# Antibody Fv variants against a TIGR02450 family Trp-rich protein

Target, a TIGR02450 family Trp-rich protein: MQSRAIRKLLHSKWTAQQVVDKQKHFIVTKLIEPECPDAPISEVEIEAVMTKRSRIISWRELDNPSHWKRGW

Starting Fv, with heavy (HC) and light (LC) chains each numbered sequentially: VH: QVQLVQSGAEVKKPGASVKVSCKGSGYDFLDLAIHWVRQAPGQRLEWIGEIFLLDGVARYNQKFKGRVTLTVDISASTAYMELSSLRSEDTAVYYCARYELGEEVREIWGQGTLVTVSS VL: DVVMTQSPLSLPVTPGEPASISCRSSQSYVSPFGKPSLNWYLQKPGQSPQLLIYGTSNRASGVPDRFSGSGSGTDFTLKISRVEAEDVGVYYCMQMFQPPYTFGQGTKVEIK

Co-folded model of the target and the binder:
């Protein structure tokens, strides 16, 4: 059962630990609807602020200090 | 102010269960996971699993094969690890830990909980 | 499981001298978001582990700059440029490449 807290990921800000292609600061722009409607949300769309490029990641990956810091 | 305080030492008989608590000073919703790690006397650290605060989903080291259950009570800012069917080789210090991922990266560890399993 | 192998397992040091600890993983790791998720910890006697290095080479908050990490592929190194008395304890590497996350055997650093 997924808590209401998952919605706090939306618009959350993250900094990549390694800057690639001028993509340092990111914002979560979308919670991705799972294929099975009963399944918990596991993916988000995250967008690089500088380039506007987006990608889909598992939001659990944000709990990895080797790759992400919270905030800008 | 960011601190993890664990419950006290436990002495258990083989076959029993133990439940260790890990109280934070207010879990931030974006403090994504609480990790659990143990260390038997004189041995290396061993990852038990993690529980994500945003959805309460846990991931486990398969070595424990359904003997471990991780839970969290957000309103009490407390995570729990329960280990069942205890054996003497489960004697260890059990730790909870989490990353603080702000401007500088830290990892916050509880003080550890000694669980002794003996007949 | 990814196996982590440390060497040496015991490292007597003289204060003021450099020290180096190796860690080798049974699998390599590649990520577009950063360096391999290889961490180093120090566990002083009677204490909880403390994070020193994360992501191969990044110092955690409050860690002195005499500690540095490096590596790629399967080979990783922790260096202490000038060992101090407070640096004694057991050093562990840990991989976060994939669950289950695993630690090396530990390297006991002590003053000779």
């Amino acid at each position: 059962m997924q808590s209401r807290a998952i919605r706090k990921l939306l618009h959350s800000k993250w900094t990549a630990q390694q800057v690639v292609d001028k993509q340092k600061h990111f914002i979560v722009t979308k919670l991705i609807e799972p294929e099975c409607p009963d399944a918990p949300i596991s993916e988000v769309e995250i967008e690089a602020v500088m380039t506007k490029r987006s990608r889909i990641i598992s939001w659990r990956e944000l709990d990895n200090p080797s790759h992400w810091k919270r905030g800008w | 102010q960011v601190q993890l305080v664990q419950s006290g030492a436990e002495v258990k008989k083989p076959g029993a269960s133990v439940k260790v608590s890990c109280k934070g000073s207010g879990y931030d919703f974006l403090d994504l996971a609480i990790h659990w790690v143990r260390q038997a006397p004189g041995q290396r650290l061993e990852w038990i699993g993690e529980i994500f605060l945003l959805d309460g989903v846990a991931r486990y080291n398969q070595k424990f094969k359904g003997r471990v259950t991780l839970t969290v009570d957000i309103s009490a800012s407390t995570a729990y690890m329960e280990l069942s069917s205890l054996r003497s080789e489960d004697t260890a210090v059990y730790y909870c830990a989490r990353y603080e991922l702000g401007e500088e990266v830290r990892e916050i560890w509880g003080q550890g909980t000694l669980v002794t399993v003996s007949s | 499981d990814v196996v982590m192998t440390q060497s040496p397992l015991s490292l007597p040091v003289t204060p003021g001298e450099p020290a180096s600890i190796s860690c080798r993983s049974s699998q390599s790791y590649v990520s577009p978001f950063g360096k391999p998720s290889l961490n180093w910890y120090l566990q002083k006697p009677g204490q909880s582990p403390q994070l020193l290095i994360y992501g191969t080479s990044n110092r955690a908050s409050g860690v002195p700059d005499r500690f540095s990490g490096s590596g790629s592929g399967t080979d990783f190194t922790l260096k202490i440029s000038r060992v101090e008395a407070e640096d004694v304890g057991v050093y562990y590497c840990m991989q976060m490449f994939q669950p289950p996350y695993t630690f090396g055997q530990g390297t006991k650093v002590e003053i000779k």

All structures and outcomes here are computed predictions, plausible but untested by experiment.

## CDR-L1 and CDR-H2

The first trial introduces LC S37Y into the starting design, and predicted binding weakens. The serine, in CDR-L1, hydrogen-bonds to target N64. The variant has no reliable modelled pose, so its contacts are unknown, but a large ring may fit poorly where a small hydroxyl serves.

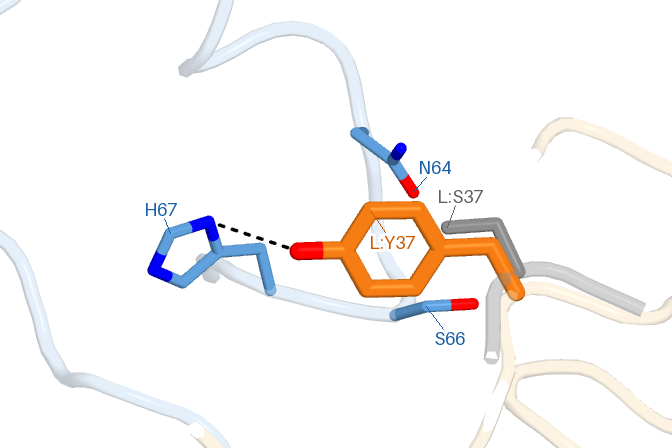
LC S37Y, with the old side chain in gray, the new one in orange, and target N64, S66 and H67 in blue. Dashes in these pictures mark polar contacts in a single prediction; a bond that most other predictions lack is treated as absent in the text.

The predicted affinity of HC D55T comes out far behind that of the starting design. This CDR-H2 aspartate forms a salt bridge with target R60 and rests against target Q2 and W59. The threonine variant cannot be placed with confidence, though losing the negative charge opposite the arginine is a likely cause.

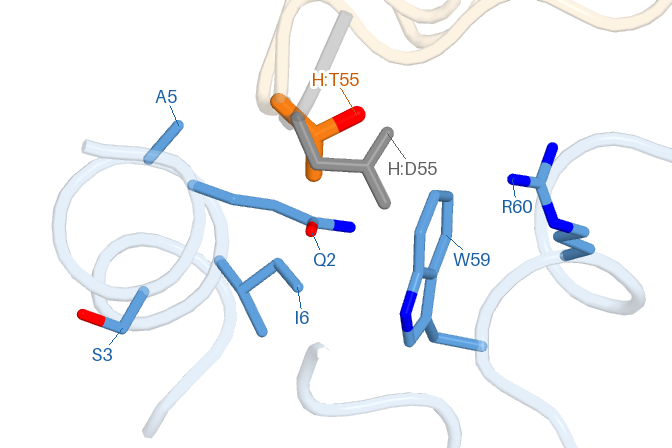
HC D55T, shown with target Q2, W59, R60 and nearby residues.

Introduced into the same loop, HC L54M lowers the computed affinity relative to the starting design. The leucine lies against a hydrophobic patch of target A5, I6, L9 and W59, and its backbone hydrogen-bonds to target S3. The new contacts are uncertain. Methionine is also nonpolar, so the patch may prefer leucine's compact, branched shape.

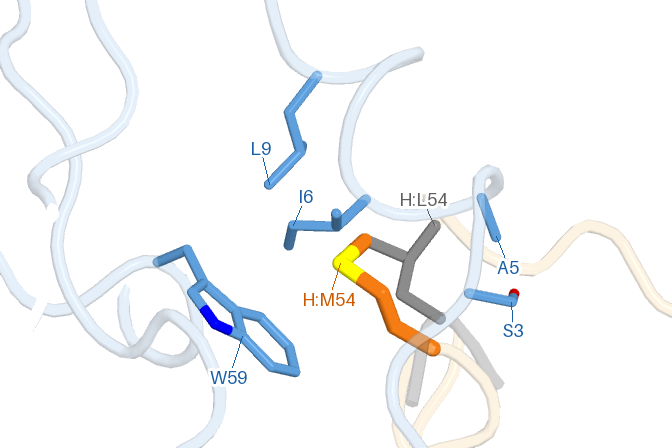
HC L54M beside target S3, A5, I6, L9 and W59.

The next mutation, LC K35L in CDR-L1, is predicted to outperform the starting design. Lysine and leucine both only graze target Q18, S66 and H67, so the contacts do not explain the gain. An uncharged, nonpolar side chain may simply suit this edge of the site. The variant becomes the best design so far.

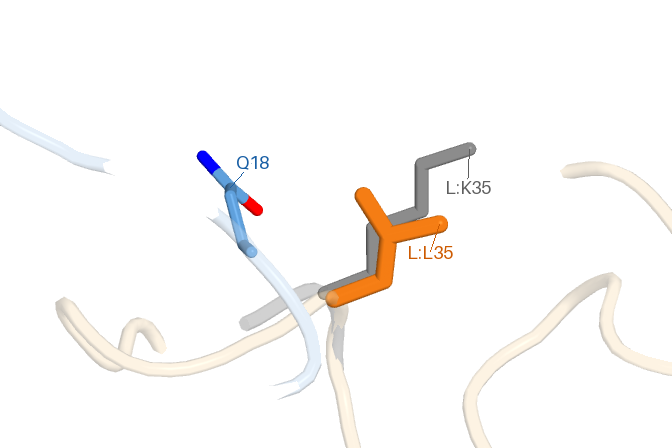
LC K35L near target Q18.

## CDR-L2 and the surface around target R60 to H67

Added to that design, LC T56A has a favorable effect on modelled binding and is carried forward with LC K35L. Neither residue at this CDR-L2 position keeps steady contact with the target, so the effect is probably indirect. LC L35 now meets target Q17 and forms a backbone-to-backbone hydrogen bond with target S66, while HC L101 reaches target D63. In exchange, HC F29 loses touch with target A5, and LC Y29 no longer packs against target H67.

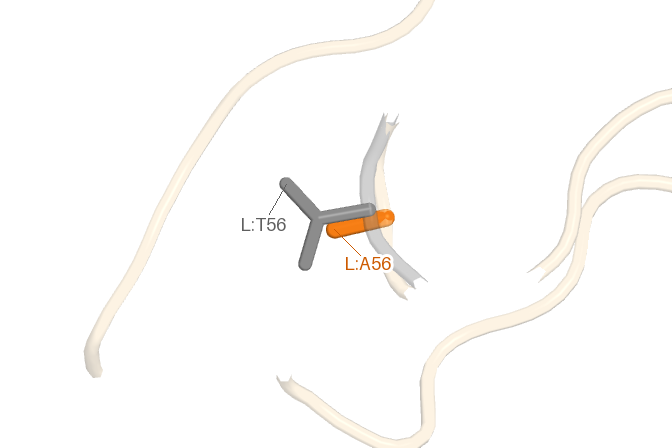
LC T56A, with no target residue close enough to be drawn.

When LC G55D is introduced into the best design so far, predicted binding weakens sharply. This glycine, also in CDR-L2, hydrogen-bonds through its backbone to target S66. No dependable pose emerges for the variant. The loop may approach too closely to admit a side chain, or it may need a backbone shape that glycine adopts most easily.

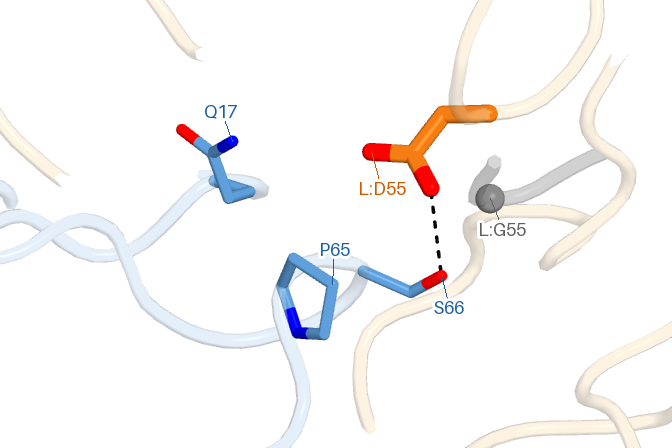
LC G55D with target Q17, P65 and S66.

Set against the best design so far, HC F52L comes out far behind in computed affinity. The CDR-H2 phenylalanine lies against target W59 and R60, whose indole and guanidinium groups are good partners for an aromatic ring. The variant's pose is unresolved, but leucine presumably cannot replace that broad, flat surface.

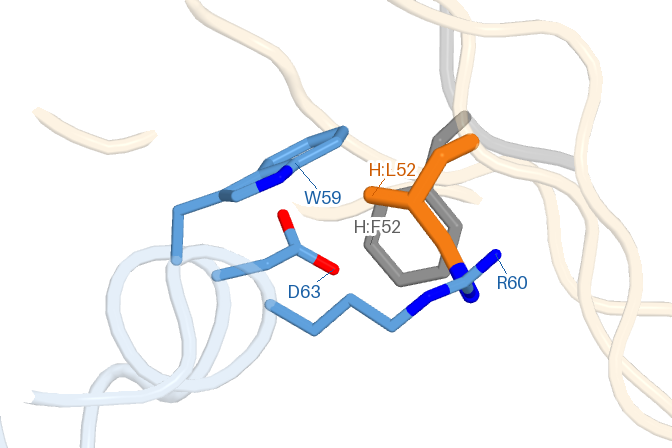
HC F52L beside target W59, R60 and D63.

Placed in CDR-L3, LC M96R gives an expected affinity about equal to that of the best design so far. The arginine keeps methionine's contact with target N64 and adds a salt bridge to target D63 and a hydrogen bond to its backbone. The HC A33 backbone also gains a bond to target D63, and LC F33 reaches target I57. The cost of removing water from a charged group may cancel these additions, and methionine stays.

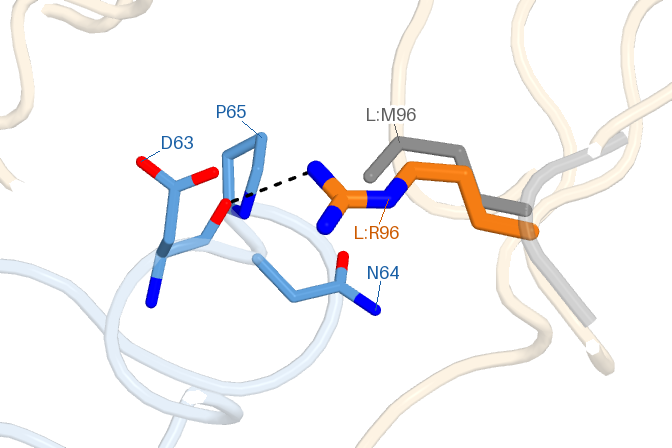
LC M96R with target D63, N64 and P65.

The following trial, LC L35S, is predicted to underperform the best design so far. Leucine's contact with target Q17 and its backbone bond to target S66 give way to a backbone bond to target H67, and HC L101 loses contact with target D63. Since lysine and serine both trail leucine, nonpolar bulk may help seat this loop.

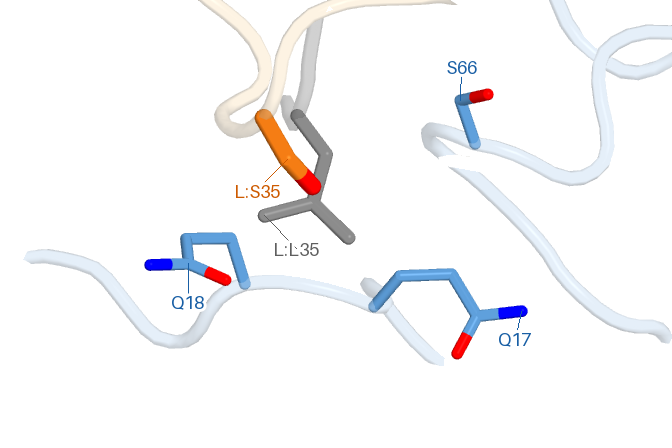
LC L35S near target Q17, Q18 and S66.

For LC G55Q, the modelled effect on binding is strongly unfavorable relative to the best design so far. Glutamine keeps the backbone bond to target S66, packs against that residue and adds a hydrogen bond to its backbone. However, LC L35 loses its own bond to target S66, HC L101 parts from target D63, and HC V57 parts from target P40. A neutral and an acidic replacement both fare badly, which points to size or backbone geometry more than charge.

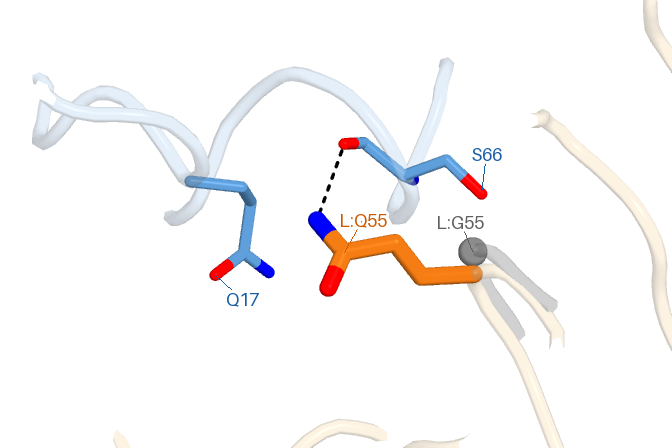
LC G55Q with target Q17 and S66.

When LC S37Y is tried again, now on the best design so far with LC K35L and T56A, predicted binding drops steeply. Here the serine hydrogen-bonds to both target N64 and H67. Tyrosine keeps only the second bond, while pressing against target N64, S66 and H67. HC F29 regains target A5 and the LC M96 backbone bonds to target N64, so the contacts alone do not explain the drop. Both trials suggest that this position needs a small polar residue.

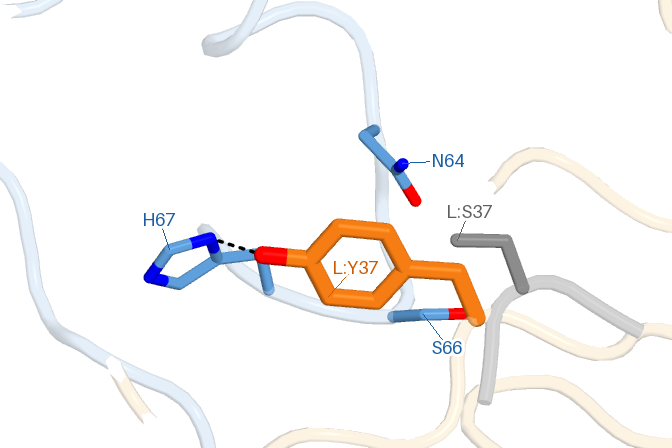
LC S37Y beside target N64, S66 and H67.

The computed affinity of LC G34E comes out about even with the best design so far, and the mutation is not kept. The CDR-L1 glycine only brushes target Q18, S66 and H67, whereas glutamate packs against target H67 and hydrogen-bonds to it. LC F33 also gains target V20, and the HC L30 backbone bonds to target R70. The new carboxylate sits near target E61, however, and repulsion may offset those contacts.

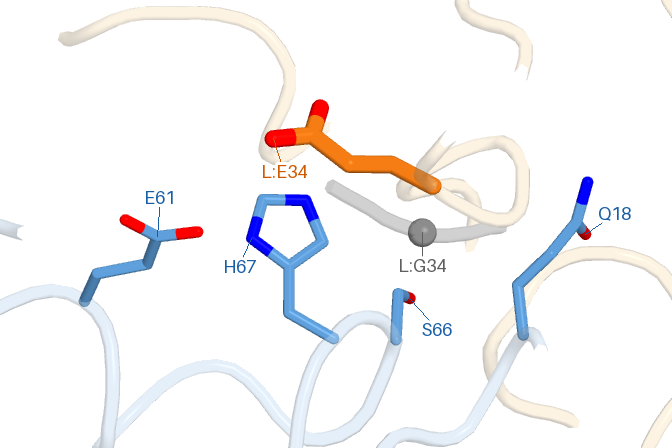
LC G34E with target Q18, E61, S66 and H67.

## CDR-H2, CDR-H3 and the LC framework

Introduced into CDR-H2, HC R59S reduces the predicted affinity of the best design so far. The arginine makes only glancing contact with target R60, and serine has no lasting target contact. These contacts leave the loss unexplained.

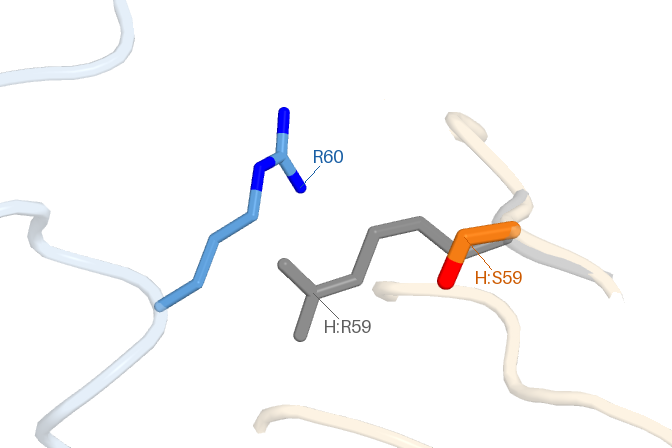
HC R59S near target R60.

In CDR-H3, HC L101K is predicted to outperform the best design so far and is carried forward. Lysine retains leucine's packing against target D63 and P65 and its backbone-to-backbone bond with target R70, and it adds a hydrogen bond to the backbone of target L62. Its long aliphatic stem probably stands in for leucine while the amine reaches a carbonyl. CDR-H1 gains contacts as well: HC F29 with target A5, HC L32 with target W14, and an HC A33 backbone bond to target D63. HC V105 loses contact with target P65.

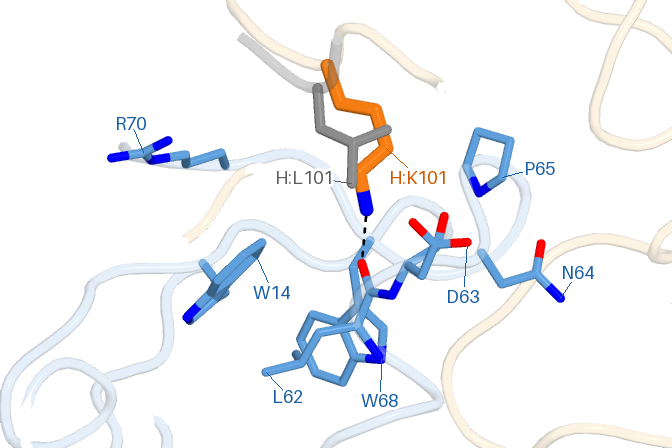
HC L101K among target W14, L62, D63, P65, R70 and their neighbors.

When HC V57I is added to this new best design, predicted binding is essentially unchanged. Both side chains rest against target P40 and R60, so this CDR-H2 position appears to have room for an extra carbon without profiting from it. Valine stays.

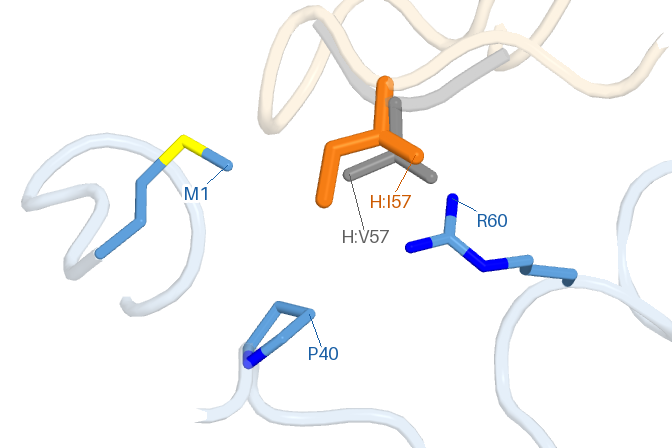
HC V57I with target M1, P40 and R60.

The expected affinity of LC Y54L comes out behind that of the best design so far. Either residue at this framework position touches target P65, but the CDR-H3 contacts change. HC K101 gains a salt bridge with target D63 while losing its packing against target P65 and its backbone bond with target R70. HC E103 also loses its backbone bond to target K69. The tyrosine may therefore help hold CDR-H3 against the target strand.

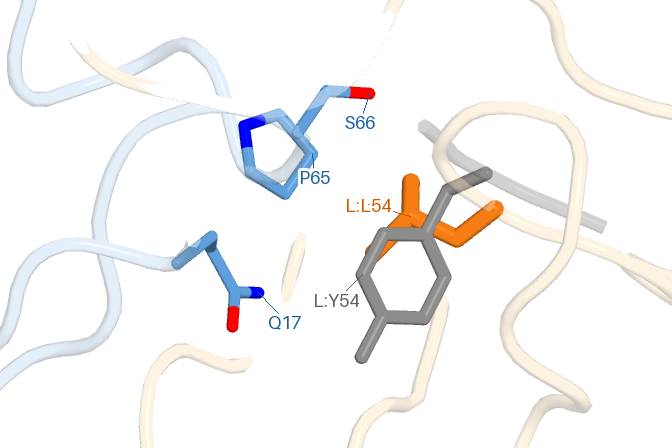
LC Y54L near target Q17, P65 and S66.

## The hydrophobic patch around target L9 and W59

Introduced into the best design so far, HC L54F gives a lower computed affinity. The ring touches the same target residues as leucine: A5, I6, L9 and W59. Nearby, HC L32 loses target W14 and W59, and HC V57 loses target P40, although HC F52 gains target D63. The larger ring may displace its neighbors. Together with the methionine trial, this suggests that shape matters here as well as hydrophobicity.

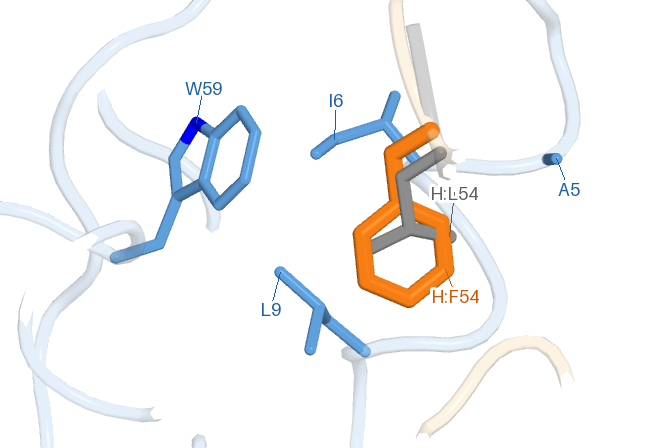
HC L54F beside target A5, I6, L9 and W59.

In CDR-H1, HC D31P is predicted to underperform the best design so far. The aspartate's salt bridge with target R70 is replaced by proline contacts with target L9, W14, W59 and L62. HC K101 gains a salt bridge to target D63, but HC F29 loses target A5, HC L32 loses target W59, and HC E103 loses its backbone bond to target K69. The new nonpolar contacts apparently do not repay the lost charge pair and a probable change in loop shape.

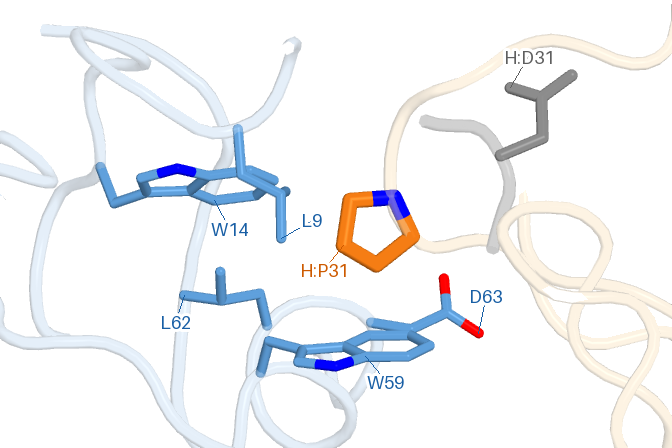
HC D31P, with the old binder laid onto the new pose, near target L9, W14, W59, L62 and D63.

## The whole interface

The best design overall carries LC K35L, LC T56A and HC L101K, and it is predicted to bind far better than the starting design. Its interface is modelled with confidence.

Final sequence: VH: QVQLVQSGAEVKKPGASVKVSCKGSGYDFLDLAIHWVRQAPGQRLEWIGEIFLLDGVARYNQKFKGRVTLTVDISASTAYMELSSLRSEDTAVYYCARYEKGEEVREIWGQGTLVTVSS VL: DVVMTQSPLSLPVTPGEPASISCRSSQSYVSPFGLPSLNWYLQKPGQSPQLLIYGASNRASGVPDRFSGSGSGTDFTLKISRVEAEDVGVYYCMQMFQPPYTFGQGTKVEIK

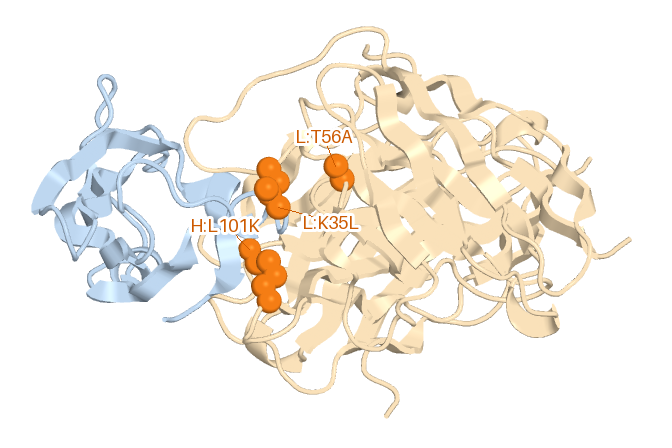
The whole final complex, with the target in pale blue, the binder in pale orange and the side chains that differ from the start as orange spheres.

On the HC side, the predictions favor a hydrophobic center flanked by acidic residues. HC L54 supplies a branched aliphatic side chain for target A5, I6, L9 and W59, and HC F52 supplies an aromatic ring for target W59 and R60. HC D55 pairs with target R60, while HC D28 and D31 pair with target R70. At HC 101, lysine is favored over leucine, combining packing with a hydrogen bond to the target backbone.

On the LC side, they favor small residues against target N64 to H67, with glycine at LC 55 and serine at LC 37. Leucine at LC 35 and tyrosine at LC 54 complete that contact. LC A56 and HC R59 are also preferred, despite little or no direct contact.

The predictions argue against adding bulk at LC 37 or LC 55, removing the acids at HC 31 or HC 55, and reshaping the side chains at HC 52 or HC 54. They give no net reward for new charges at LC 34 or LC 96, and they tend to disfavor mutations that gain local contacts while neighboring loops lose theirs.